# A minibinder at the edge of a β-sheet in an McjB-domain protein

The target was a microcin J25-processing protein McjB C-terminal domain-containing protein from Caldicellulosiruptor, possibly a single domain of it.

Target sequence: MIMGIFYILVLYKFANLQKVVEYIKRKSKKNKELTDIIQVAEKCCKIIDNNFIFEKLKLTCLKRSLILFYLCSNYKGKVSLVIGFRCEKTENHKKILGHAWIEIDDIPMFERGNVQQIYKKAYIYTI

Starting binder, 83 residues: NPPPEFEIDIRPAKDGKFVIIVSVEGEPVRVYIVSAEEPRATVRRILEEYMRKLGIDPKKNKEARQVINDLLDELGLGPEDFN

Structure prediction before any mutation:
Amino acid sequence: MIMGIFYILVLYKFANLQKVVEYIKRKSKKNKELTDIIQVAEKCCKIIDNNFIFEKLKLTCLKRSLILFYLCSNYKGKVSLVIGFRCEKTENHKKILGHAWIEIDDIPMFERGNVQQIYKKAYIYTI
Amino acid sequence: NPPPEFEIDIRPAKDGKFVIIVSVEGEPVRVYIVSAEEPRATVRRILEEYMRKLGIDPKKNKEARQVINDLLDELGLGPEDFN
Repeated sequence: MIMGIFYILVLYKFANLQKVVEYIKRKSKKNKELTDIIQVAEKCCKIIDNNFIFEKLKLTCLKRSLILFYLCSNYKGKVSLVIGFRCEKTENHKKILGHAWIEIDDIPMFERGNVQQIYKKAYIYTI
Repeated sequence: NPPPEFEIDIRPAKDGKFVIIVSVEGEPVRVYIVSAEEPRATVRRILEEYMRKLGIDPKKNKEARQVINDLLDELGLGPEDFN
């Protein structure tokens, strides 16, 4: 599990997102119930969402989402990696912001707020 | 909240020009200075470049192209959209 996470992050660094998600799909066994994957993923979130660990590993929302996508990849139902963009307008400038999350059975998981209403989905990869 | 992987910040500048600041986590910040008539084309190229780094070719992905167009339209990067 920890070695698989390390491999996923290394693969992302030296290749690209599409190759990582295809690797995860090839390794997916689709043999776990929802409660099993949620328990593992929630424990992982408690560890990686710690500010000290998050900064030490130089995690981003995409790297976090890849870890969660990997951990949930054995779920027998639908798991998706999603990247979306939104506009933000402030008094003096306009911005485009990117965000990544996972969806389980089309529901955003391990997120605060309503990412489906805020972001335009530009990339969806489902296993 | 984790920091965003990607940000484009577009600001008006002197003489009708624009400053475009691109932040990608783990990379140096990039700065572009463009003429008043080119911020839309420049932002499009930056978005397309980022998507290609992810392994998504906007020329082959209609959904990605539509999202880019929708973002550019929502921002309003035409001359009338800046003071």

The site centered on the target's β-strands. The binder's first strand paired, backbone to backbone, with target K94, I96 and G98, while its two helices covered F85, C87 and the neighboring stretch from K120 to Y123. Target L17 and the region around T60 flanked the site.

All structures and binding effects were computed from modelled interfaces, not measured. Each trial made one replacement in the template, the best design up to that point.

## 1. E27D

Binder E27, on the third strand, had no steady contact with the target. Shortening it to aspartate was predicted to be harmless. D27 also stayed clear of the target and kept the negative charge, so the interface probably had little to respond to. The template was unchanged.

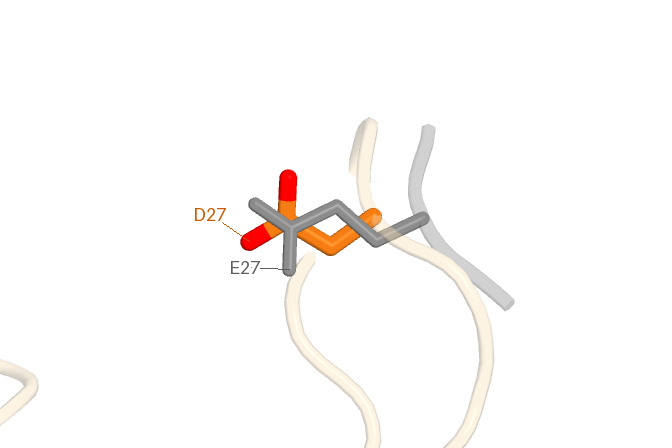
The E27D replacement, with the old side chain gray and the new one orange; target residues, blue in close-ups, are too distant to appear. Here and below, any dashes link polar atoms that lie close in one sampled model; the text goes by what most predictions agree on, which may be fewer bonds.

## 2. F18V

Binder F18, on the second strand, likewise made no lasting contact with the target. With valine there, the design ranked about level with the template and was not carried forward. V18 found no partner either. Elsewhere, a backbone hydrogen bond from binder D81 to target K94 disappeared, apparently at little cost.

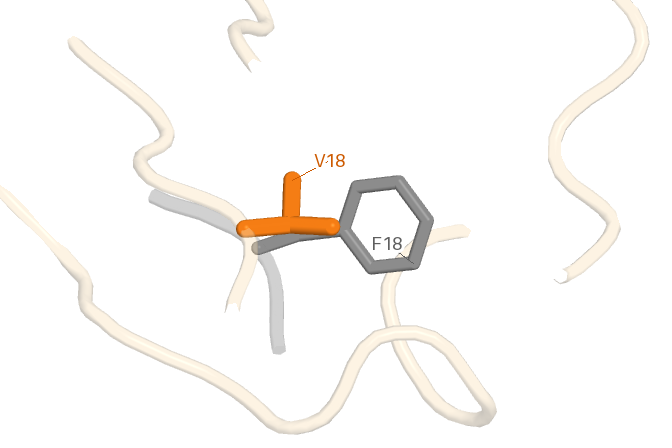
The F18V replacement, with no target residue near enough to draw.

## 3. I8T

Binder I8, midway along the pairing strand, met target I96 through both backbone hydrogen bonding and side-chain packing. The calculation was indifferent to threonine, and I8 stayed. T8 gave up the packing but held the backbone bond. Like isoleucine, threonine branches at its β-carbon and suits a strand, which may have been enough.

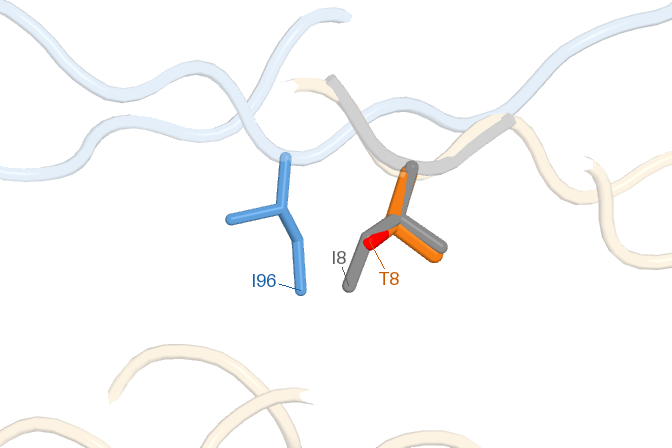
The I8T replacement beside target I96.

## 4. I8V

Valine shortened the binder side chain that lay against target I96 by one carbon. The ranking hardly moved, and the template stood. V8, also β-branched, retained only the backbone bond, again suggesting that the side-chain contact was dispensable.

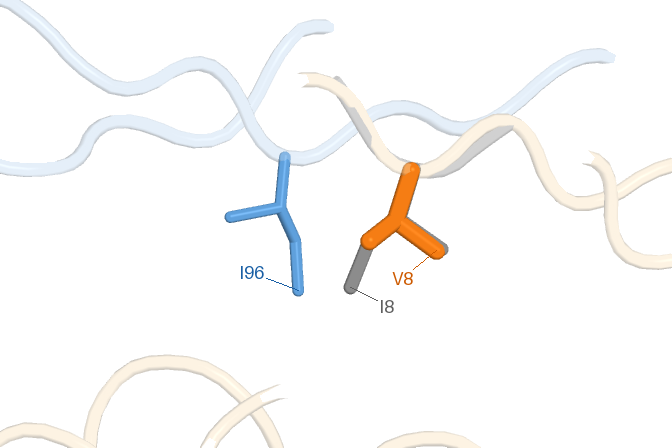
The I8V replacement next to target I96.

## 5. I8K

Lysine put a long, charged side chain where binder I8 had rested on target I96. This replacement was disfavored by the calculation and dropped. K8 kept the backbone bond without the packing, just as threonine and valine had, so the missing contact could not by itself explain the result. More likely, a flexible, positively charged residue was poorly suited to a position beside hydrophobic I96 on a lysine-rich target strand.

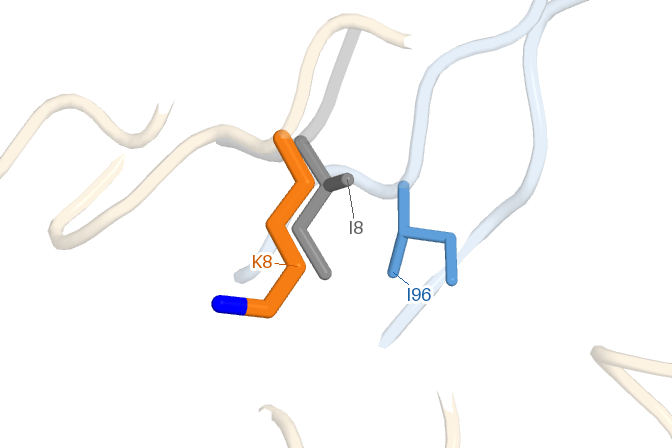
The I8K replacement and target I96.

## 6. E63S

Binder E63, in the second helix, had no regular partner on the target. The serine variant ranked higher and became the template.

S63 only grazed target K121 and A122, but contacts appeared elsewhere: binder V67 against target K120, binder L47 against F85, and a hydrogen bond from binder E5 to the backbone of C61. The bond from binder D81 to target K94 was lost. The smaller side chain may have let the helix settle closer to the target, making the benefit largely indirect.

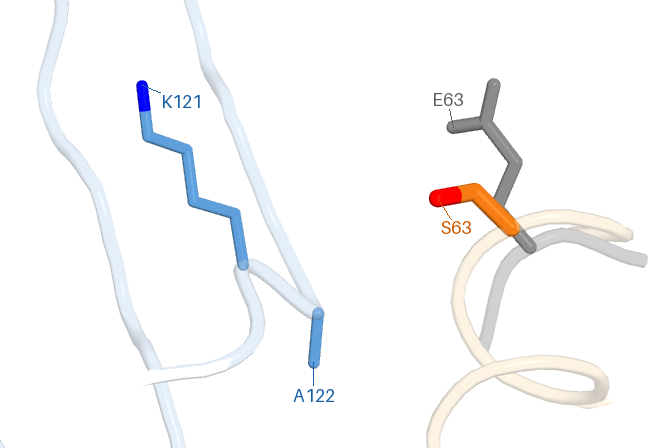
The E63S replacement near target K121 and A122.

## 7. E5A

Binder E5, early in the pairing strand, hydrogen-bonded to target T60 and the backbone of C61 and L62, lay against the latter two, and paired with the backbone of G98. Trimming it to alanine was predicted to be harmless, though the template kept E5.

A5 retained the L62 contact and the G98 pairing. Binder P3 took up contacts with target T60 and C61, and binder E25 exchanged a salt bridge with K63 for packing against Y12. This rearrangement may have offset the lost hydrogen bonds and a few other lapsed contacts.

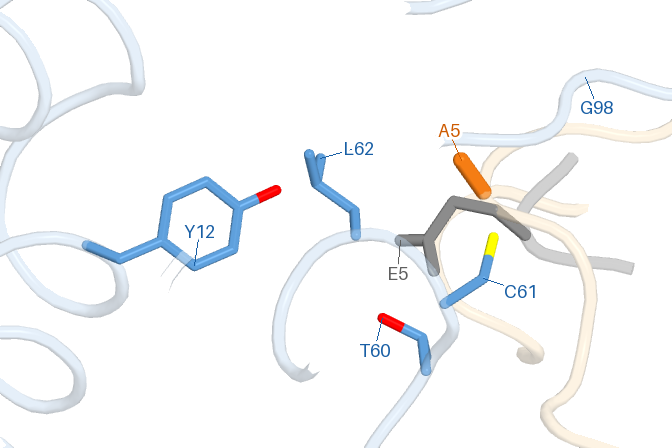
The E5A replacement among target Y12, T60, C61, L62 and G98.

## 8. I8Y

Tyrosine brought an aromatic ring to the place where binder I8 paired with and leaned on target I96. The design ranked lower and was set aside.

Y8 preserved both interactions, but binder L71 lost its contact with I96, while binder F6 gained contacts from I96 to G98. The ring probably crowded its neighbors. So far, position 8 had tolerated compact, β-branched residues but not longer ones.

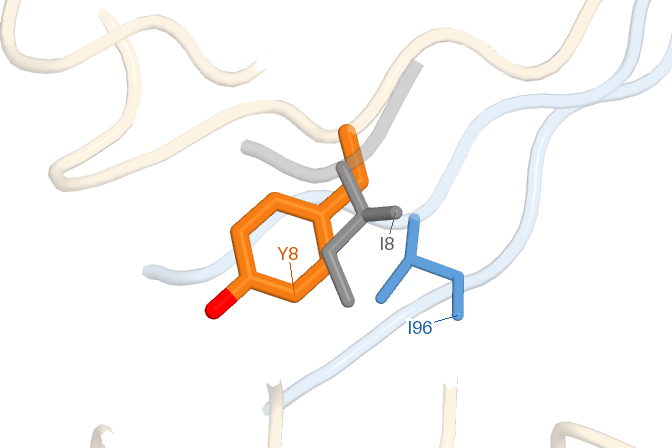
The I8Y replacement alongside target I96.

## 9. R30T

Binder R30, on the third strand, did not engage the target. Threonine was neither favored nor disfavored, and the template remained as it was. T30 made no steady contact either, so the lost positive charge was probably too remote to matter.

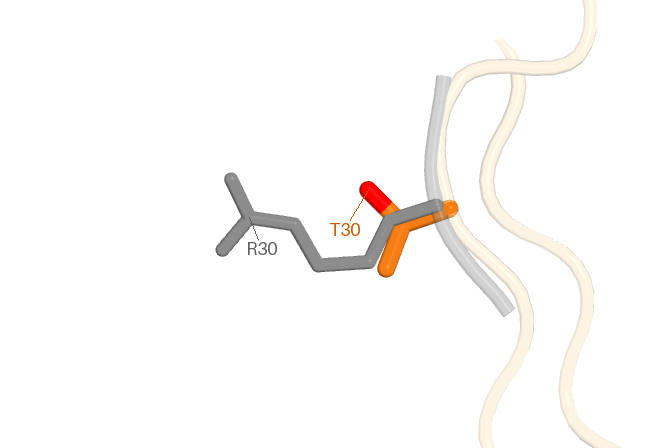
The R30T replacement, with no target residue within drawing range.

## 10. I8V

Valine again replaced binder I8, the partner of target I96, this time with S63 present. Once more the predicted effect was neutral, and isoleucine was retained. V8 kept the backbone bond and lost the packing, supporting the view that a smaller β-branched residue sufficed.

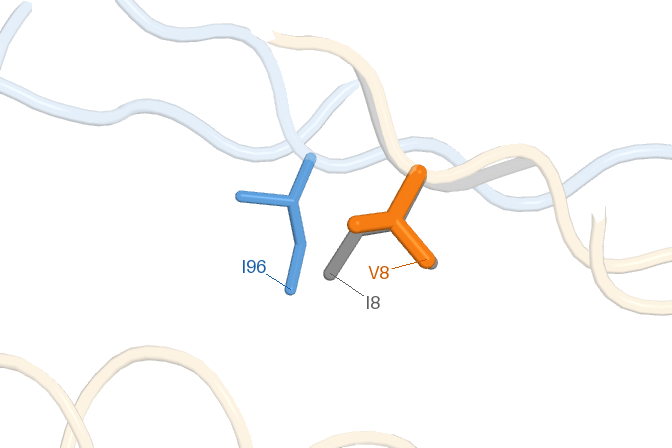
The I8V replacement by target I96.

## 11. F6A

Binder F6 set its ring against target F85 and paired its backbone with G98. Alanine was predicted to be harmful and was not kept.

A6 maintained the pairing but no longer reached F85. Binder E5 also lost its bond to target C61, and binder D9 its packing on H93. The ring had probably anchored the strand by burying hydrophobic surface that a methyl group could not cover.

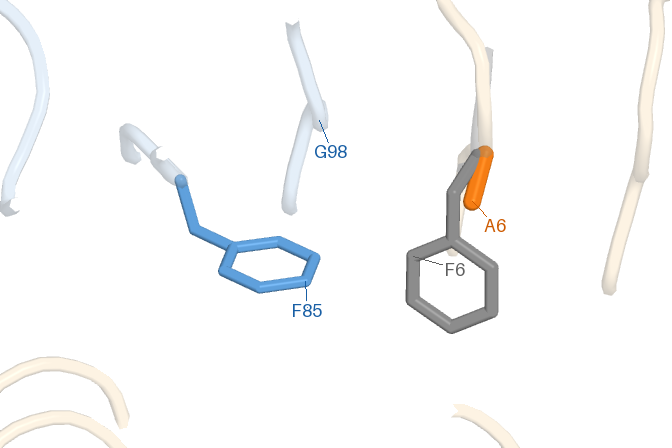
The F6A replacement with target F85 and G98.

## 12. E74I

Binder E74, late in the second helix, touched target C87, made a backbone hydrogen bond to K89 and formed a salt bridge with K120. The calculation disfavored isoleucine, so E74 stayed.

I74 held the C87 and K89 contacts and replaced the salt bridge with packing. Farther off, binder L47 left target F85 and binder L54 lost its backbone bond to L17, although some new contacts formed. A wholly nonpolar side chain may have been a poor match for this lysine-lined rim, but the contacts did not single out a cause.

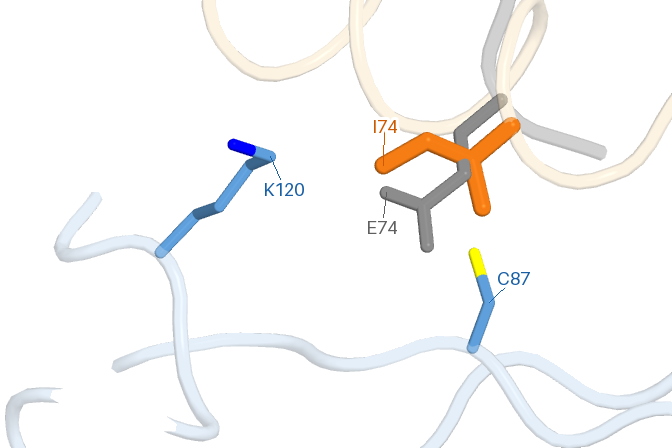
The E74I replacement near target C87 and K120.

## 13. F6N

Asparagine put a small polar amide in place of binder F6, the ring resting on target F85. This variant ranked below the template and was discarded.

N6 still paired with target G98, but the F85 contact vanished, as did the packing of binder I8 on I96. Alanine and asparagine had thus both kept the backbone bond and both lost ground, pointing to the large hydrophobic side chain as the important feature.

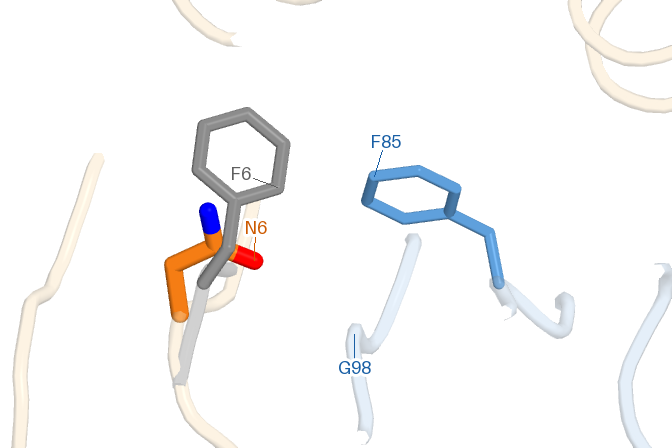
The F6N replacement facing target F85 and G98.

## 14. L75W

Binder L75, at the end of the second helix, nestled among target C87, K94 and I96 and made a backbone hydrogen bond to K94. Tryptophan was predicted to be harmful, and leucine remained.

W75 extended its reach to target E88 and K95 but lost the hydrogen bond. Binder L71 also came away from I96, and binder E74 from C87. The bulky indole seems to have widened its own footprint by displacing well-seated neighbors.

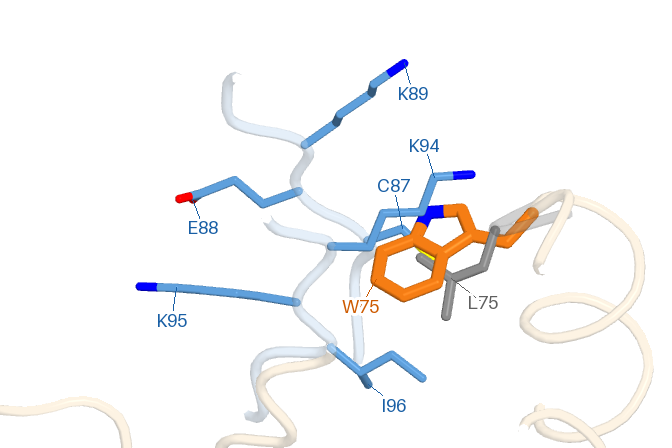
The L75W replacement amid target C87, E88, K89, K94, K95 and I96.

## 15. E74T

Threonine replaced binder E74, which contacted target C87 and K89 and was salt-bridged to K120. The design ranked about the same, leaving the template in place.

T74 kept the C87 packing and the backbone bond to K89, but not the salt bridge. Binder L71 lost touch with target K120, and binder D81 regained its bond to K94. The salt bridge therefore appeared expendable. Isoleucine's penalty more plausibly came from its lack of polarity, or from being bulkier than threonine.

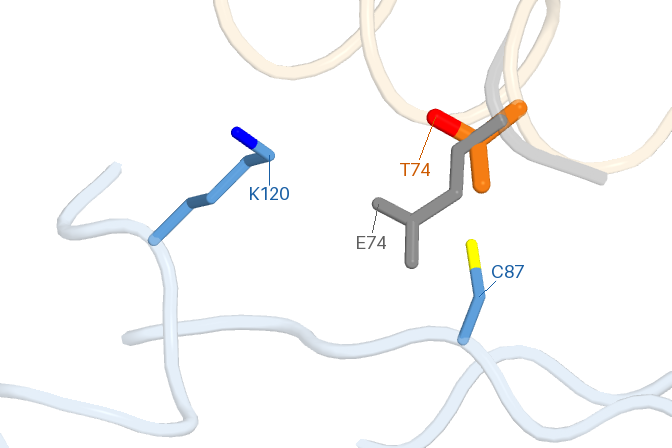
The E74T replacement close to target C87 and K120.

## 16. D81N

Binder D81, in the C-terminal loop, only brushed target K94. Removing its charge with asparagine made no appreciable difference to the calculation, and the replacement was not adopted. N81 formed a backbone hydrogen bond to K94, while binder L75 stopped packing against that lysine. The bond had come and gone in earlier trials without tracking the outcome, so it probably contributed little.

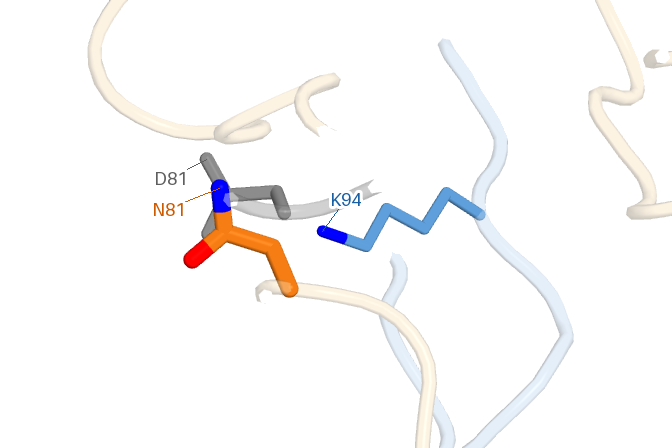
The D81N replacement beside target K94.

## 17. L54M

Binder L54, toward the end of the first helix, lay against target L17 and made backbone hydrogen bonds with L17 and Q18. Methionine was disfavored by the calculation and left behind.

M54 still touched L17, but the backbone bonds were gone, along with the bond from binder E5 to target C61 and the packing of binder D9 on H93. Leucine's branched shape may have positioned the helix end for those backbone bonds in a way that the longer, more flexible methionine did not.

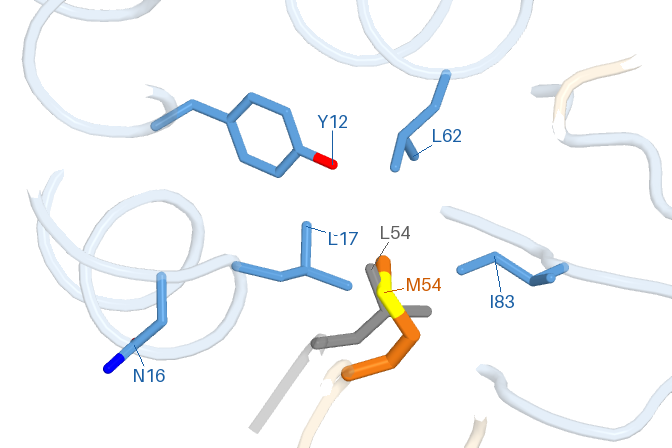
The L54M replacement with target Y12, N16, L17, L62 and I83.

## 18. L47Y

Binder L47, in the first helix, touched target F85 and I96. Tyrosine was predicted to be helpful, and this design became the template.

Y47 kept only the F85 contact, but the second helix engaged more fully. Binder S63 now rested on target A122, binder A64 formed a backbone bond with A122, and binder V67 reached F85. The packing of binder D9 on H93 and the salt bridge from binder E74 to K120 were lost. The ring may have filled space beside F85 and adjusted how the helices sat on the sheet.

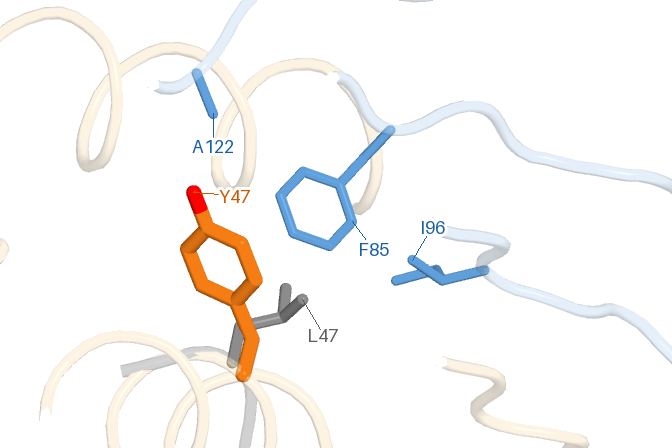
The L47Y replacement near target F85, I96 and A122.

## The resulting design

The best design carried E63S and L47Y. It ranked far higher than the starting binder, and its interface was predicted with confidence.

Final sequence: NPPPEFEIDIRPAKDGKFVIIVSVEGEPVRVYIVSAEEPRATVRRIYEEYMRKLGIDPKKNKSARQVINDLLDELGLGPEDFN

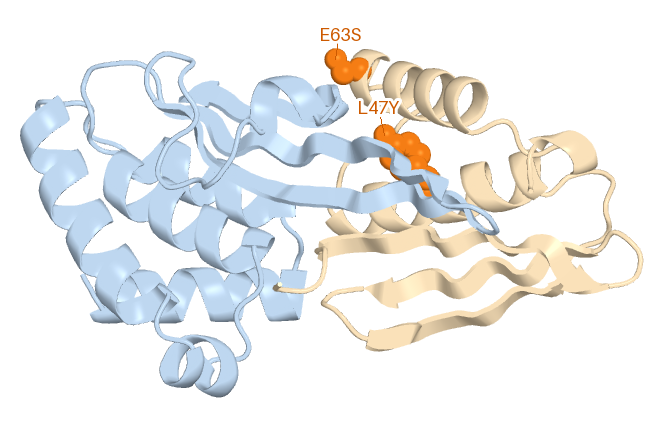
The whole final complex, with the target pale blue, the binder pale orange and the side chains that differ from the start as orange spheres.

## What this target wants from a binder

The predictions favored a strand paired with target K94, I96 and G98, backed by hydrophobic cover over F85. On the binder, that meant a large nonpolar ring at position 6 and tyrosine rather than leucine at 47. Y50, M51, V67 and L71 completed the cover, though they were never varied. Position 8 suited a compact, β-branched residue: isoleucine, valine or threonine.

Around this core, the calculation preferred leucine at binder position 54, against target L17, and at 75, among C87, K94 and I96. Small, polar serine was favored over glutamate at 63, where the second helix approached target A122. Position 74 accepted glutamate or threonine, with no evident need for a salt bridge. The replacements tried at 5, 18, 27, 30 and 81 had little predicted effect.

The replacements to avoid, by these predictions, were small side chains at 6, lysine or tyrosine at 8, methionine at 54, isoleucine at 74 and tryptophan at 75. Both favored replacements brought the second helix into fuller contact with the target, whereas bulk that displaced neighboring contacts ranked lower.